Biochemist: The target is a PH domain-containing protein, with this sequence: MERSTSAMKQEEWIKNLKLAIIKEDIESIASLIKTLDPHQGKLEEIRALLQEAIKIVSSKKESIAQDIKKLQRASKYIK

The starting binder is an antibody Fv: VH: QVQLVESGAEVKKPGSSVKVSCKASGGSLSNYSISWVRQAPGRGLEWMGRFSFLLDYINYAQNFPGRVTITADKSTSTVYMELRSLTSDDTAVYYCARDKNGSGDDVWGQGTMVTVSS VL: AIRMTQSPSTLSASVGDRVTITCRASQTVYNSLAWYQQKPGKAPKLLIYDASKLQSGVPSRFSGSGSGTEFTLTISSLQPDDFATYYCQQLRISFPWTFGQGTRLEIK

This is the structural model for those sequences.
């Protein structure tokens, strides 16, 4: 049950990030990246999503772009 | 290595439609996109749209309003591009290409020649 | 749509020359710029992505620079195999993605 609940939270997070990327919803992207949990797997999918997210946030939201870049760098060391 | 194989050349009459397929082999497309790009004889490259397997989403170029439909079959790693209401201006080679998460197309199909003539 | 303009349209150079091709965007594309080489009858081949990153398997004589609205592709020592047409493409997420009109490189 606990592992299933944690997996559902990770799947929901990924779904919400995909929707935010599709809608170009910068504020939702900002909120979501602050709650990333790398321990639940799917790191390659998450890395691909962060690559797309950085293209959206660009220079318009420099602070969010820097946070995404930090997560991209950190993801190299998690496994 | 991922390879993209497109369907064979087509000769079409004006007013008809064409549907080109693009099948991936040798790897997964689940975190990638497939773009469609065409090139008229002696002319430059023209982006038509993409299907994102990562996002399960489609983006279209604006210069084909209502004429292009891109679809995918995830179970067979195949993407399709259908162009309707053909004119002689649509005579071109149609490429599919794998997009590197918005960084560029690093794998290309061999191209499908579509000739539109009466 | 973001217009991409390449210059020159045609370039003639000798083996060993340093060659520079430029690409200008009508508005900023940040670093979302790719360069391709295309030989007659063949699909394009990716050379440079994210403005300056060399694609795997591409000779190190190819390099890219620039950001924002002005980009360059440089071939440091032209080889006979470099005869081709070169295209830039902007891939800013605000679709559509667009290509430059091409630069034909002729080797003498």
């Amino acid at each position: 049950m606990e592992r299933s609940t944690s997996a559902m939270k990770q799947e929901e997070w990924i779904k919400n990030l995909k929707l935010a990327i599709i809608k170009e919803d910068i504020e939702s992207i900002a909120s979501l990246i602050k709650t990333l949990d790398p321990h639940q797997g799917k790191l390659e999918e998450i890395r691909a999503l962060l690559q797309e997210a950085i293209k959206i946030v660009s220079s318009k939201k420099e602070s969010i772009a820097q946070d995404i870049k930090k997560l991209q760098r950190a993801s190299k060391y998690i496994k | 290595q991922v390879q993209l194989v497109e369907s064979g050349a087509e000769v079409k009459k004006p007013g008809s439609s064409v549907k080109v397929s693009c099948k991936a082999s040798g790897g997964s497309l689940s975190n990638y996109s497939i773009s469609w790009v065409r090139q008229a004889p002696g002319r430059g490259l023209e982006w038509m749209g993409r299907f994102s397997f990562l996002l399960d989403y489609i983006n279209y170029a604006q210069n084909f309003p209502g004429r292009v439909t891109i679809t995918a079959d995830k179970s067979t790693s195949t993407v399709y591009m259908e162009l309707r209401s053909l004119t002689s201006d649509d005579t071109a080679v149609y490429y599919c290409a794998r997009d590197k998460n918005g960084s560029g197309d690093d794998v290309w199909g061999q191209g499908t020649m579509v000739t539109v003539s009466s | 749509a973001i217009r991409m303009t390449q210059s020159p349209s045609t370039l003639s150079a000798s083996v060993g020359d340093r060659v520079t091709i430029t690409c200008r965007a009508s508005q900023t594309v940040y670093n979302s710029l790719a360069w391709y080489q295309q030989k007659p009858g063949k699909a394009p081949k990716l050379l440079i992505y994210d403005a300056s990153k060399l694609q795997s398997g591409v000779p190190s004589r190819f390099s890219g620079s620039g950001s924002g609205t002005e980009f360059t592709l440089t071939i440091s020592s032209l080889q006979p195999d470099d005869f081709a047409t070169y295209y830039c493409q902007q891939l800013r997420i605000s679709f559509p993605w667009t290509f430059g009109q091409g630069t034909r490189l002729e080797i003498k």

How does it sit?

Structural biologist: The structures are computed, not measured, as is every verdict on whether binding rises, falls or holds. Numbering is sequential along each chain; binder residues carry VH or VL, and the rest are the target's.

The site is mostly helical. In CDR-H2, VH Leu54, Leu55 and Tyr57 cover Lys18, Ile21, Ile22, Ala48 and Leu49, while VH Arg50 pairs with Glu52. VH Asn31 rests against Glu45 and Ala48. CDR-H3 meets Gln51 through VH Asn101 and Ser103, with VH Asp99 near the like-charged Glu52. VL Ser32 and Asp50 engage Lys55, VL Ile93 touches Ile56, and VL Tyr30 hydrogen-bonds to Ser59.

Biochemist: Does VH L54N+Y57I gain binding?

Structural biologist: No, it is predicted to lose binding. VH Leu54 normally lies against Ala48 and Leu49, its backbone bonded to Lys18, and VH Tyr57 covers Ile22. The variant cannot be placed reliably, so its contacts are unknown. Polar asparagine may suit that greasy patch poorly, but either replacement could be responsible.

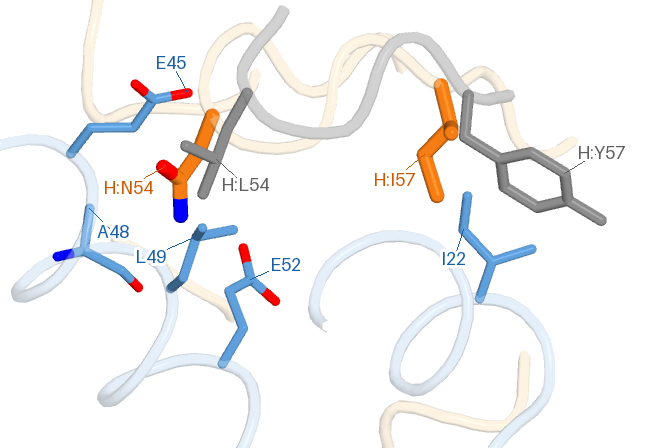
VH L54N+Y57I near Ile22, Ala48 and Leu49, with old side chains gray, new ones orange and target residues blue. Only one of the repeated predictions is pictured each time, with dashes for its possible hydrogen bonds; a bond that most other predictions lack is treated as absent in the text.

Biochemist: Where does VH L54F alone rank?

Structural biologist: Below the working design, by prediction, again without a dependable pose. Phenylalanine is hydrophobic too, so I infer that the spot beside Ala48 and Leu49 selects for shape as well.

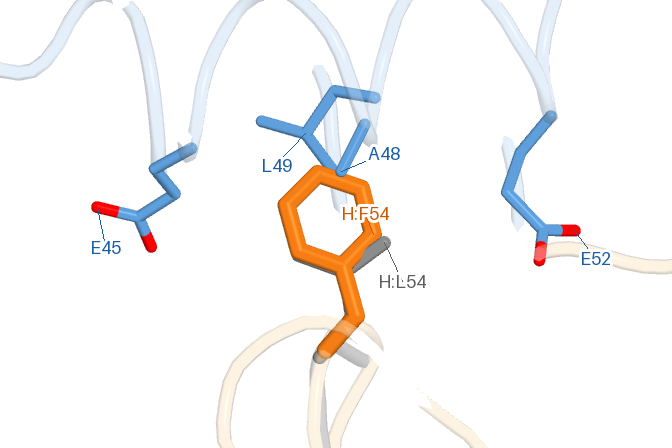
VH L54F laid onto the earlier design's pose, near Glu45, Ala48, Leu49 and Glu52.

Biochemist: Would VL I93P hold the target more firmly?

Structural biologist: Yes, much more firmly in the model, and it becomes the working design. Isoleucine touches only Ile56, whereas proline lies against Lys55 too. Neighboring VL Ser94 gains a hydrogen bond to Glu24, although VH Ser103 loses its bond to Gln51. Proline restricts the backbone and may hold CDR-L3 in a shape that fits here.

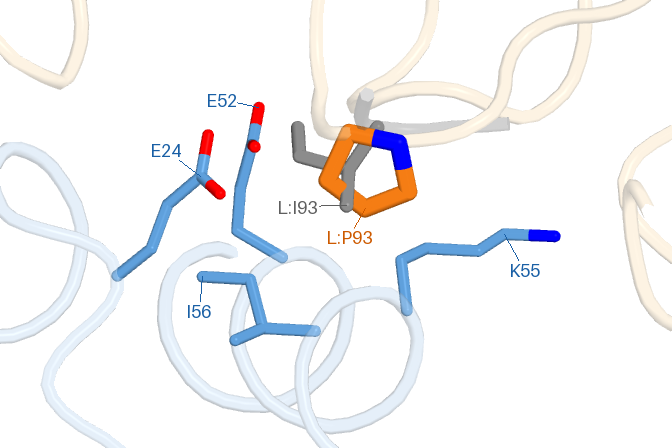
VL I93P with Glu24, Glu52, Lys55 and Ile56.

Biochemist: Is VH N101Y + VL Y30H a gain?

Structural biologist: No, predicted binding is about unchanged, so neither is kept. VH Asn101 bonds to Gln51 and touches Glu52; tyrosine gives up the bond and leans on Ala48 and Gln51. VL His30 adds hydrogen bonds to Ser59, which the tyrosine by now only rests against, and reaches Glu62. Gains and losses may cancel.

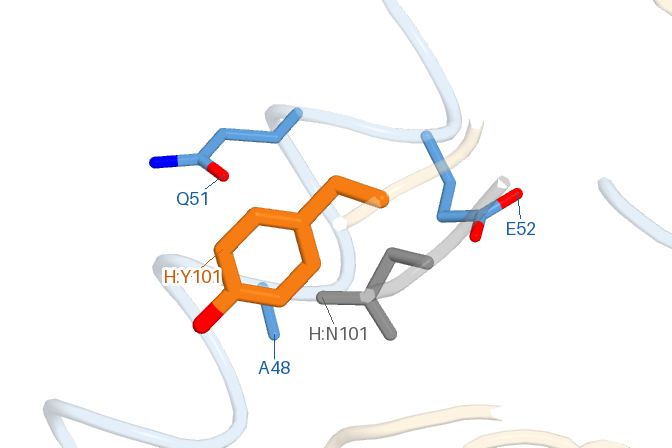
VH N101Y with Ala48, Gln51 and Glu52.

Biochemist: How does VH N101S + VL Y30R compare?

Structural biologist: It ranks higher in the predictions, and both replacements carry forward. The small VH Ser101 keeps the Gln51 bond and adds one to the backbone of Ala48. VL Arg30 trades contact with Ser59 for Ser58, and VH Arg50 loses its salt bridge to Glu52. Serine may fit more closely against the helix, but the credit belongs to the pair.

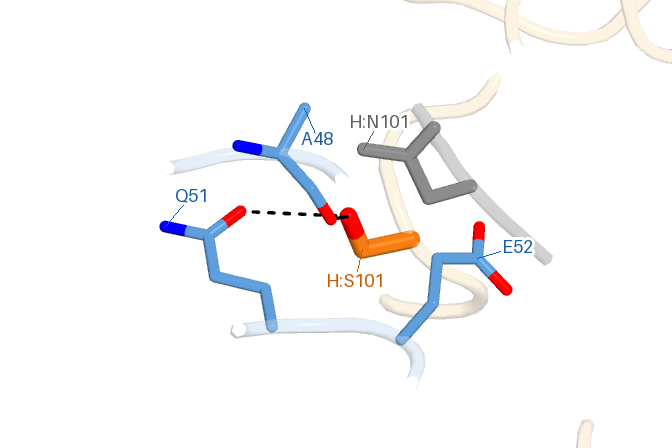
VH N101S with Ala48, Gln51 and Glu52.

Biochemist: Would VH N31L + VL S32W tighten the grip?

Structural biologist: Yes, the computed grip is firmer, and this is the new working design. VH Leu31 extends the contact with Glu45 and Ala48 to Glu44. VL Ser32 only grazes Lys55 by now, whereas tryptophan spreads over Lys55, Ser58 and Ser59, and VL Arg30 gains a salt bridge to Glu62.

The bridge from VL Asp50 to Lys55 goes, as do VH Ser101's contacts with Ala48 and Glu52. Even charged side chains have nonpolar stems, and covering them may outweigh those losses.

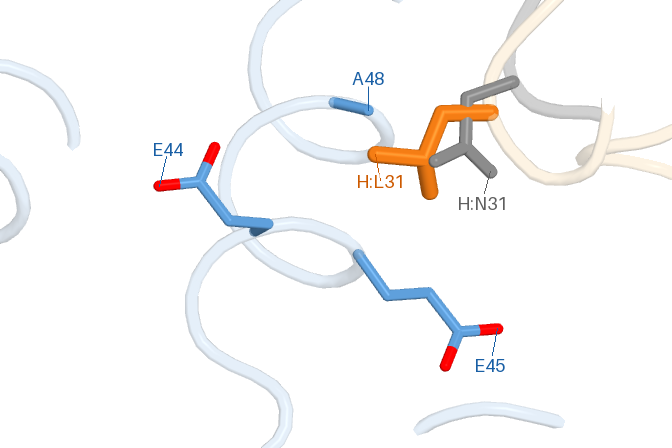
VH N31L with Glu44, Glu45 and Ala48.

Biochemist: Does VH L31V+S101A add binding?

Structural biologist: No, it is modelled as neutral and is not adopted. VH Val31 keeps Glu44 and Ala48 but misses Glu45. VH Ala101 cannot hydrogen-bond to Gln51, yet still touches it and retains serine's backbone bond to Lys55. The hydroxyl thus seems dispensable, at least in this pairing.

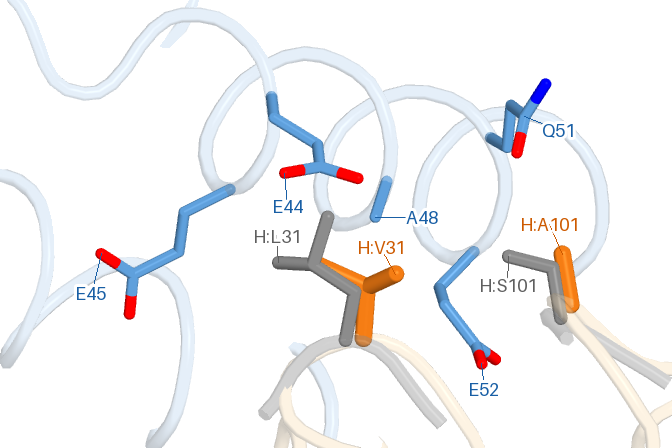
VH L31V+S101A with Glu44, Glu45, Ala48 and Gln51.

Biochemist: Where would you place VH L31W+Y57N?

Structural biologist: Far below the working design in predicted binding. VH Trp31 touches the same residues as leucine, and VH Asn57 still meets Ile22, while VH Ser101 loses its Gln51 bond. The contacts hardly explain so large a drop. Tryptophan may be too bulky, or asparagine a poor cover for isoleucine.

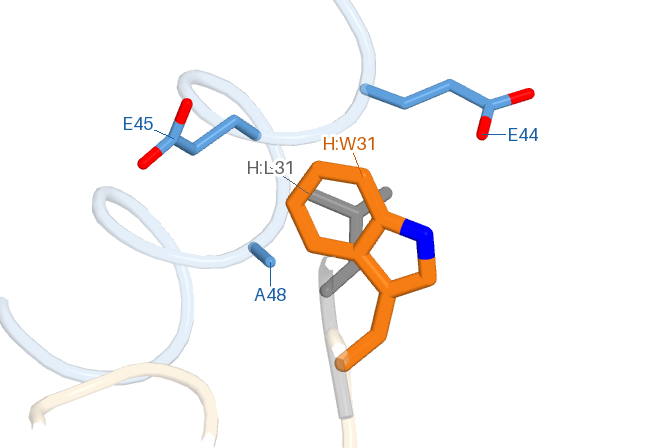
VH L31W with Glu44, Glu45 and Ala48.

Biochemist: Would VH R50H + VL W32E hold on better?

Structural biologist: No, a weaker hold is expected. VH Arg50 only skims Glu52, and histidine makes no lasting contact. VL Glu32 forms a salt bridge with Lys55 but abandons Ser58 and Ser59, and VL Arg30 loses its bridge to Glu62. An exposed charge pair probably cannot replace the ring's broad coverage, though the histidine may contribute.

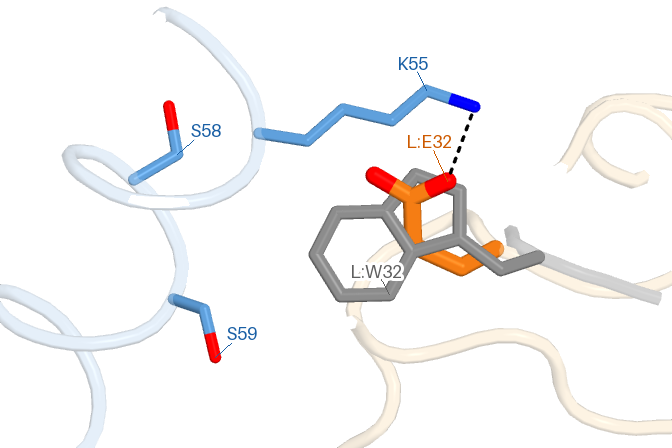
VL W32E with Lys55, Ser58 and Ser59.

Biochemist: Should VH L31W+L54F count as a gain?

Structural biologist: No, the prediction is a large loss. VH Trp31 keeps leucine's partners, and VH Phe54 adds Glu45 and Glu52 to its own. However, VH Ser101 switches its bond from Gln51 to Glu52, and VH Gly102 loses its backbone bond to Lys55. The two rings may shift how CDR-H3 sits, so touching more residues need not mean fitting better.

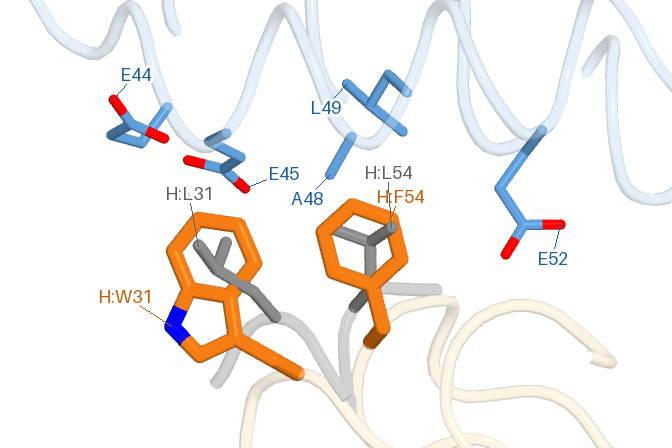
VH L31W+L54F with Glu44, Glu45, Ala48, Leu49 and Glu52.

Biochemist: How does VH L54V + VL P93F rank?

Structural biologist: Far lower, computationally. The shorter VH Val54 keeps Leu49 and the Lys18 bond but loses Ala48. VL Phe93 reaches beyond Lys55 and Ile56 to Ile21 and Glu24. The VH Arg50 bridge to Glu52 returns, but VH Leu55 leaves Ile22, VH Ser101 bonds to Ala48 instead of Gln51, and VL Trp32 leaves Ser59. Such scattered changes suggest the Fv settles differently.

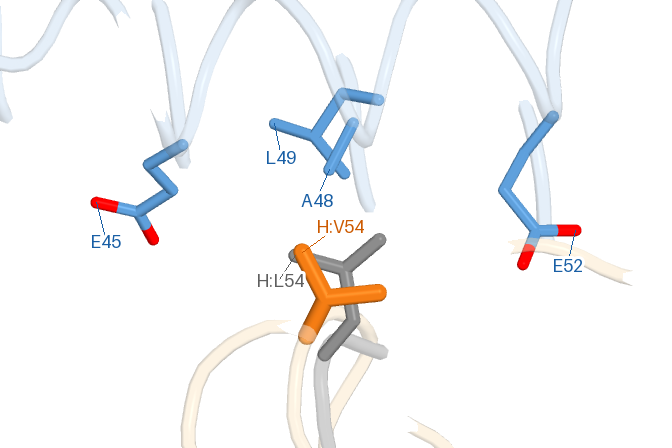
VH L54V with Glu45, Ala48, Leu49 and Glu52.

Biochemist: With VH Y57V + VL P93E, is the hold firmer?

Structural biologist: No, it is predicted to loosen. VH Val57 still touches Ile22, but VH Leu55 no longer does. VL Glu93 only brushes Lys55 and Ile56, forming no salt bridge. VH Ser101 gains Ala48 and Glu52 but loses its bonds to Gln51 and Lys55. A flexible acid plausibly suits the surface beside Ile56 less than proline's compact ring.

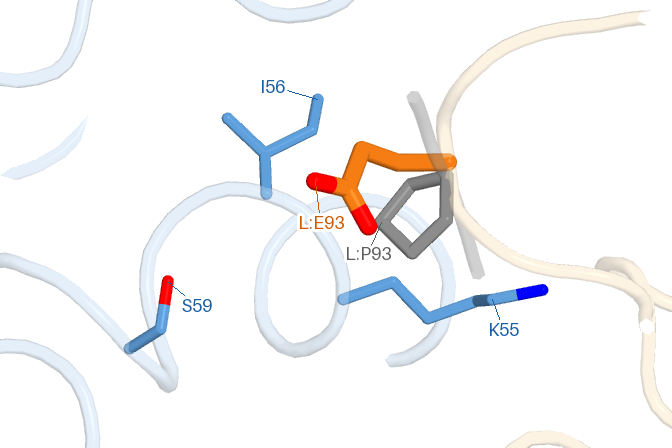
VL P93E with Lys55, Ile56 and Ser59.

Biochemist: Does binding rise with VH Y57A + VL P93A?

Structural biologist: No, modelled binding falls. The alanines keep their predecessors' partners, Ile22 for VH and Lys55 and Ile56 for VL. Despite new backbone bonds elsewhere, VH Ser101 loses its Gln51 bond and VL Trp32 slips off Ser59. Less covered surface or a looser CDR-L3 could explain it.

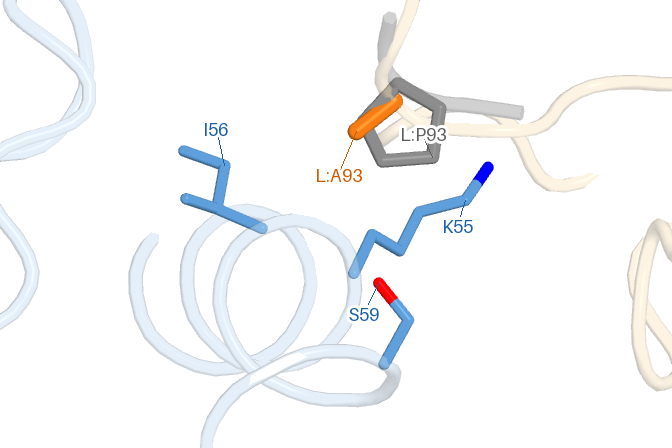
VL P93A with Lys55, Ile56 and Ser59.

Biochemist: Where does VH L31D stand?

Structural biologist: Below the working design in the calculations. Aspartate keeps Ala48 but replaces leucine's packing against Glu44 and Glu45 with a negative charge near Glu44. This round has a single replacement, so the loss belongs to this position, probably through repulsion and reduced packing.

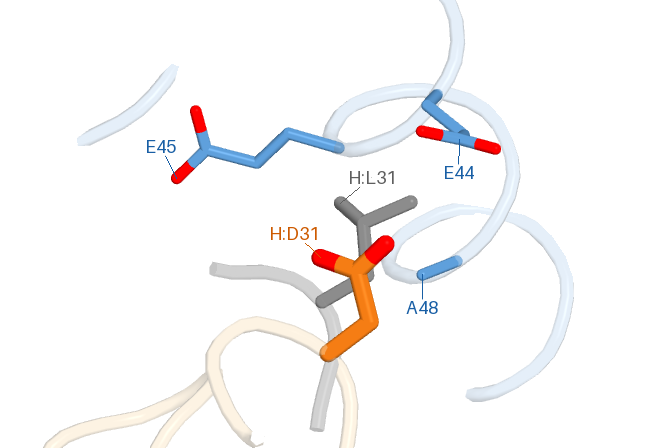
VH L31D with Glu44, Glu45 and Ala48.

Biochemist: Would VH Y57R+S101G grip more firmly?

Structural biologist: No, less firmly by prediction. VH Arg57 still meets Ile22, but brings a charge to a hydrophobic partner. VH Gly101 keeps the backbone bond to Lys55 and loses Gln51 entirely. New contacts from VL Thr28 to Glu62 and VL Arg92 to Ser59 evidently do not compensate, and either replacement may be the cause.

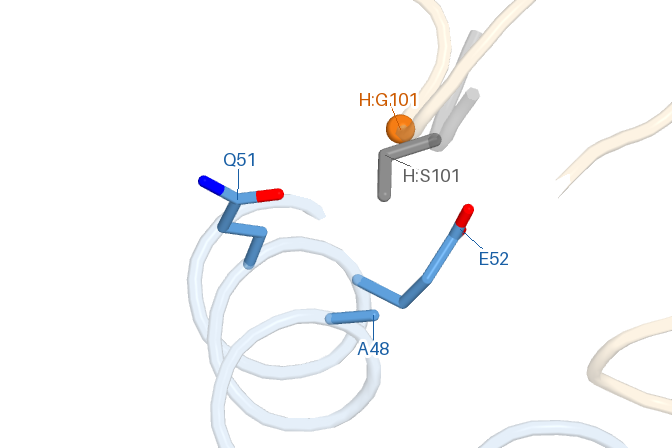
VH S101G with Ala48, Gln51 and Glu52.

Biochemist: Which design comes out best overall?

Structural biologist: The one combining VH N31L+N101S with VL Y30R+S32W+I93P. It is predicted to bind far better than the start, with a confidently modelled interface.

Its sequence is: VH: QVQLVESGAEVKKPGSSVKVSCKASGGSLSLYSISWVRQAPGRGLEWMGRFSFLLDYINYAQNFPGRVTITADKSTSTVYMELRSLTSDDTAVYYCARDKSGSGDDVWGQGTMVTVSS VL: AIRMTQSPSTLSASVGDRVTITCRASQTVRNWLAWYQQKPGKAPKLLIYDASKLQSGVPSRFSGSGSGTEFTLTISSLQPDDFATYYCQQLRPSFPWTFGQGTRLEIK

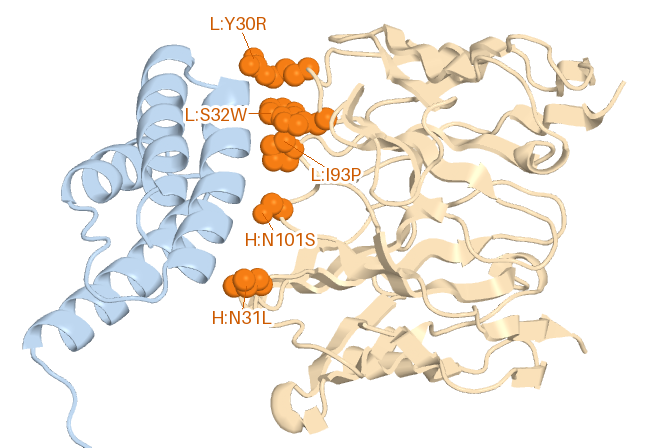
The whole final complex, with the target pale blue, the binder pale orange and side chains that differ from the start as orange spheres.

Biochemist: What does this target want from a binder?

Structural biologist: The predictions favor close-fitting nonpolar cover along its helices. That means proline at VL 93 against Lys55 and Ile56, the clearest single gain, and leucine at VH 54 against Ala48 and Leu49. VH Leu55 and Tyr57 cover the Ile21 and Ile22 patch; every variant lacking that tyrosine fares worse, though it is never changed alone.

On evidence from paired replacements, they also favor tryptophan at VL 32 across Lys55, Ser58 and Ser59, arginine at VL 30 near Glu62, and a medium aliphatic side chain at VH 31. Serine or alanine suits VH 101, touching Gln51 while the CDR-H3 backbone bonds to Lys55.

They disfavor an acid at VH 31 and phenylalanine at VH 54. Less certainly, they warn against tryptophan at VH 31, shrinking VH Leu54, giving up VL Pro93, or trading broad packing for a salt bridge to Lys55.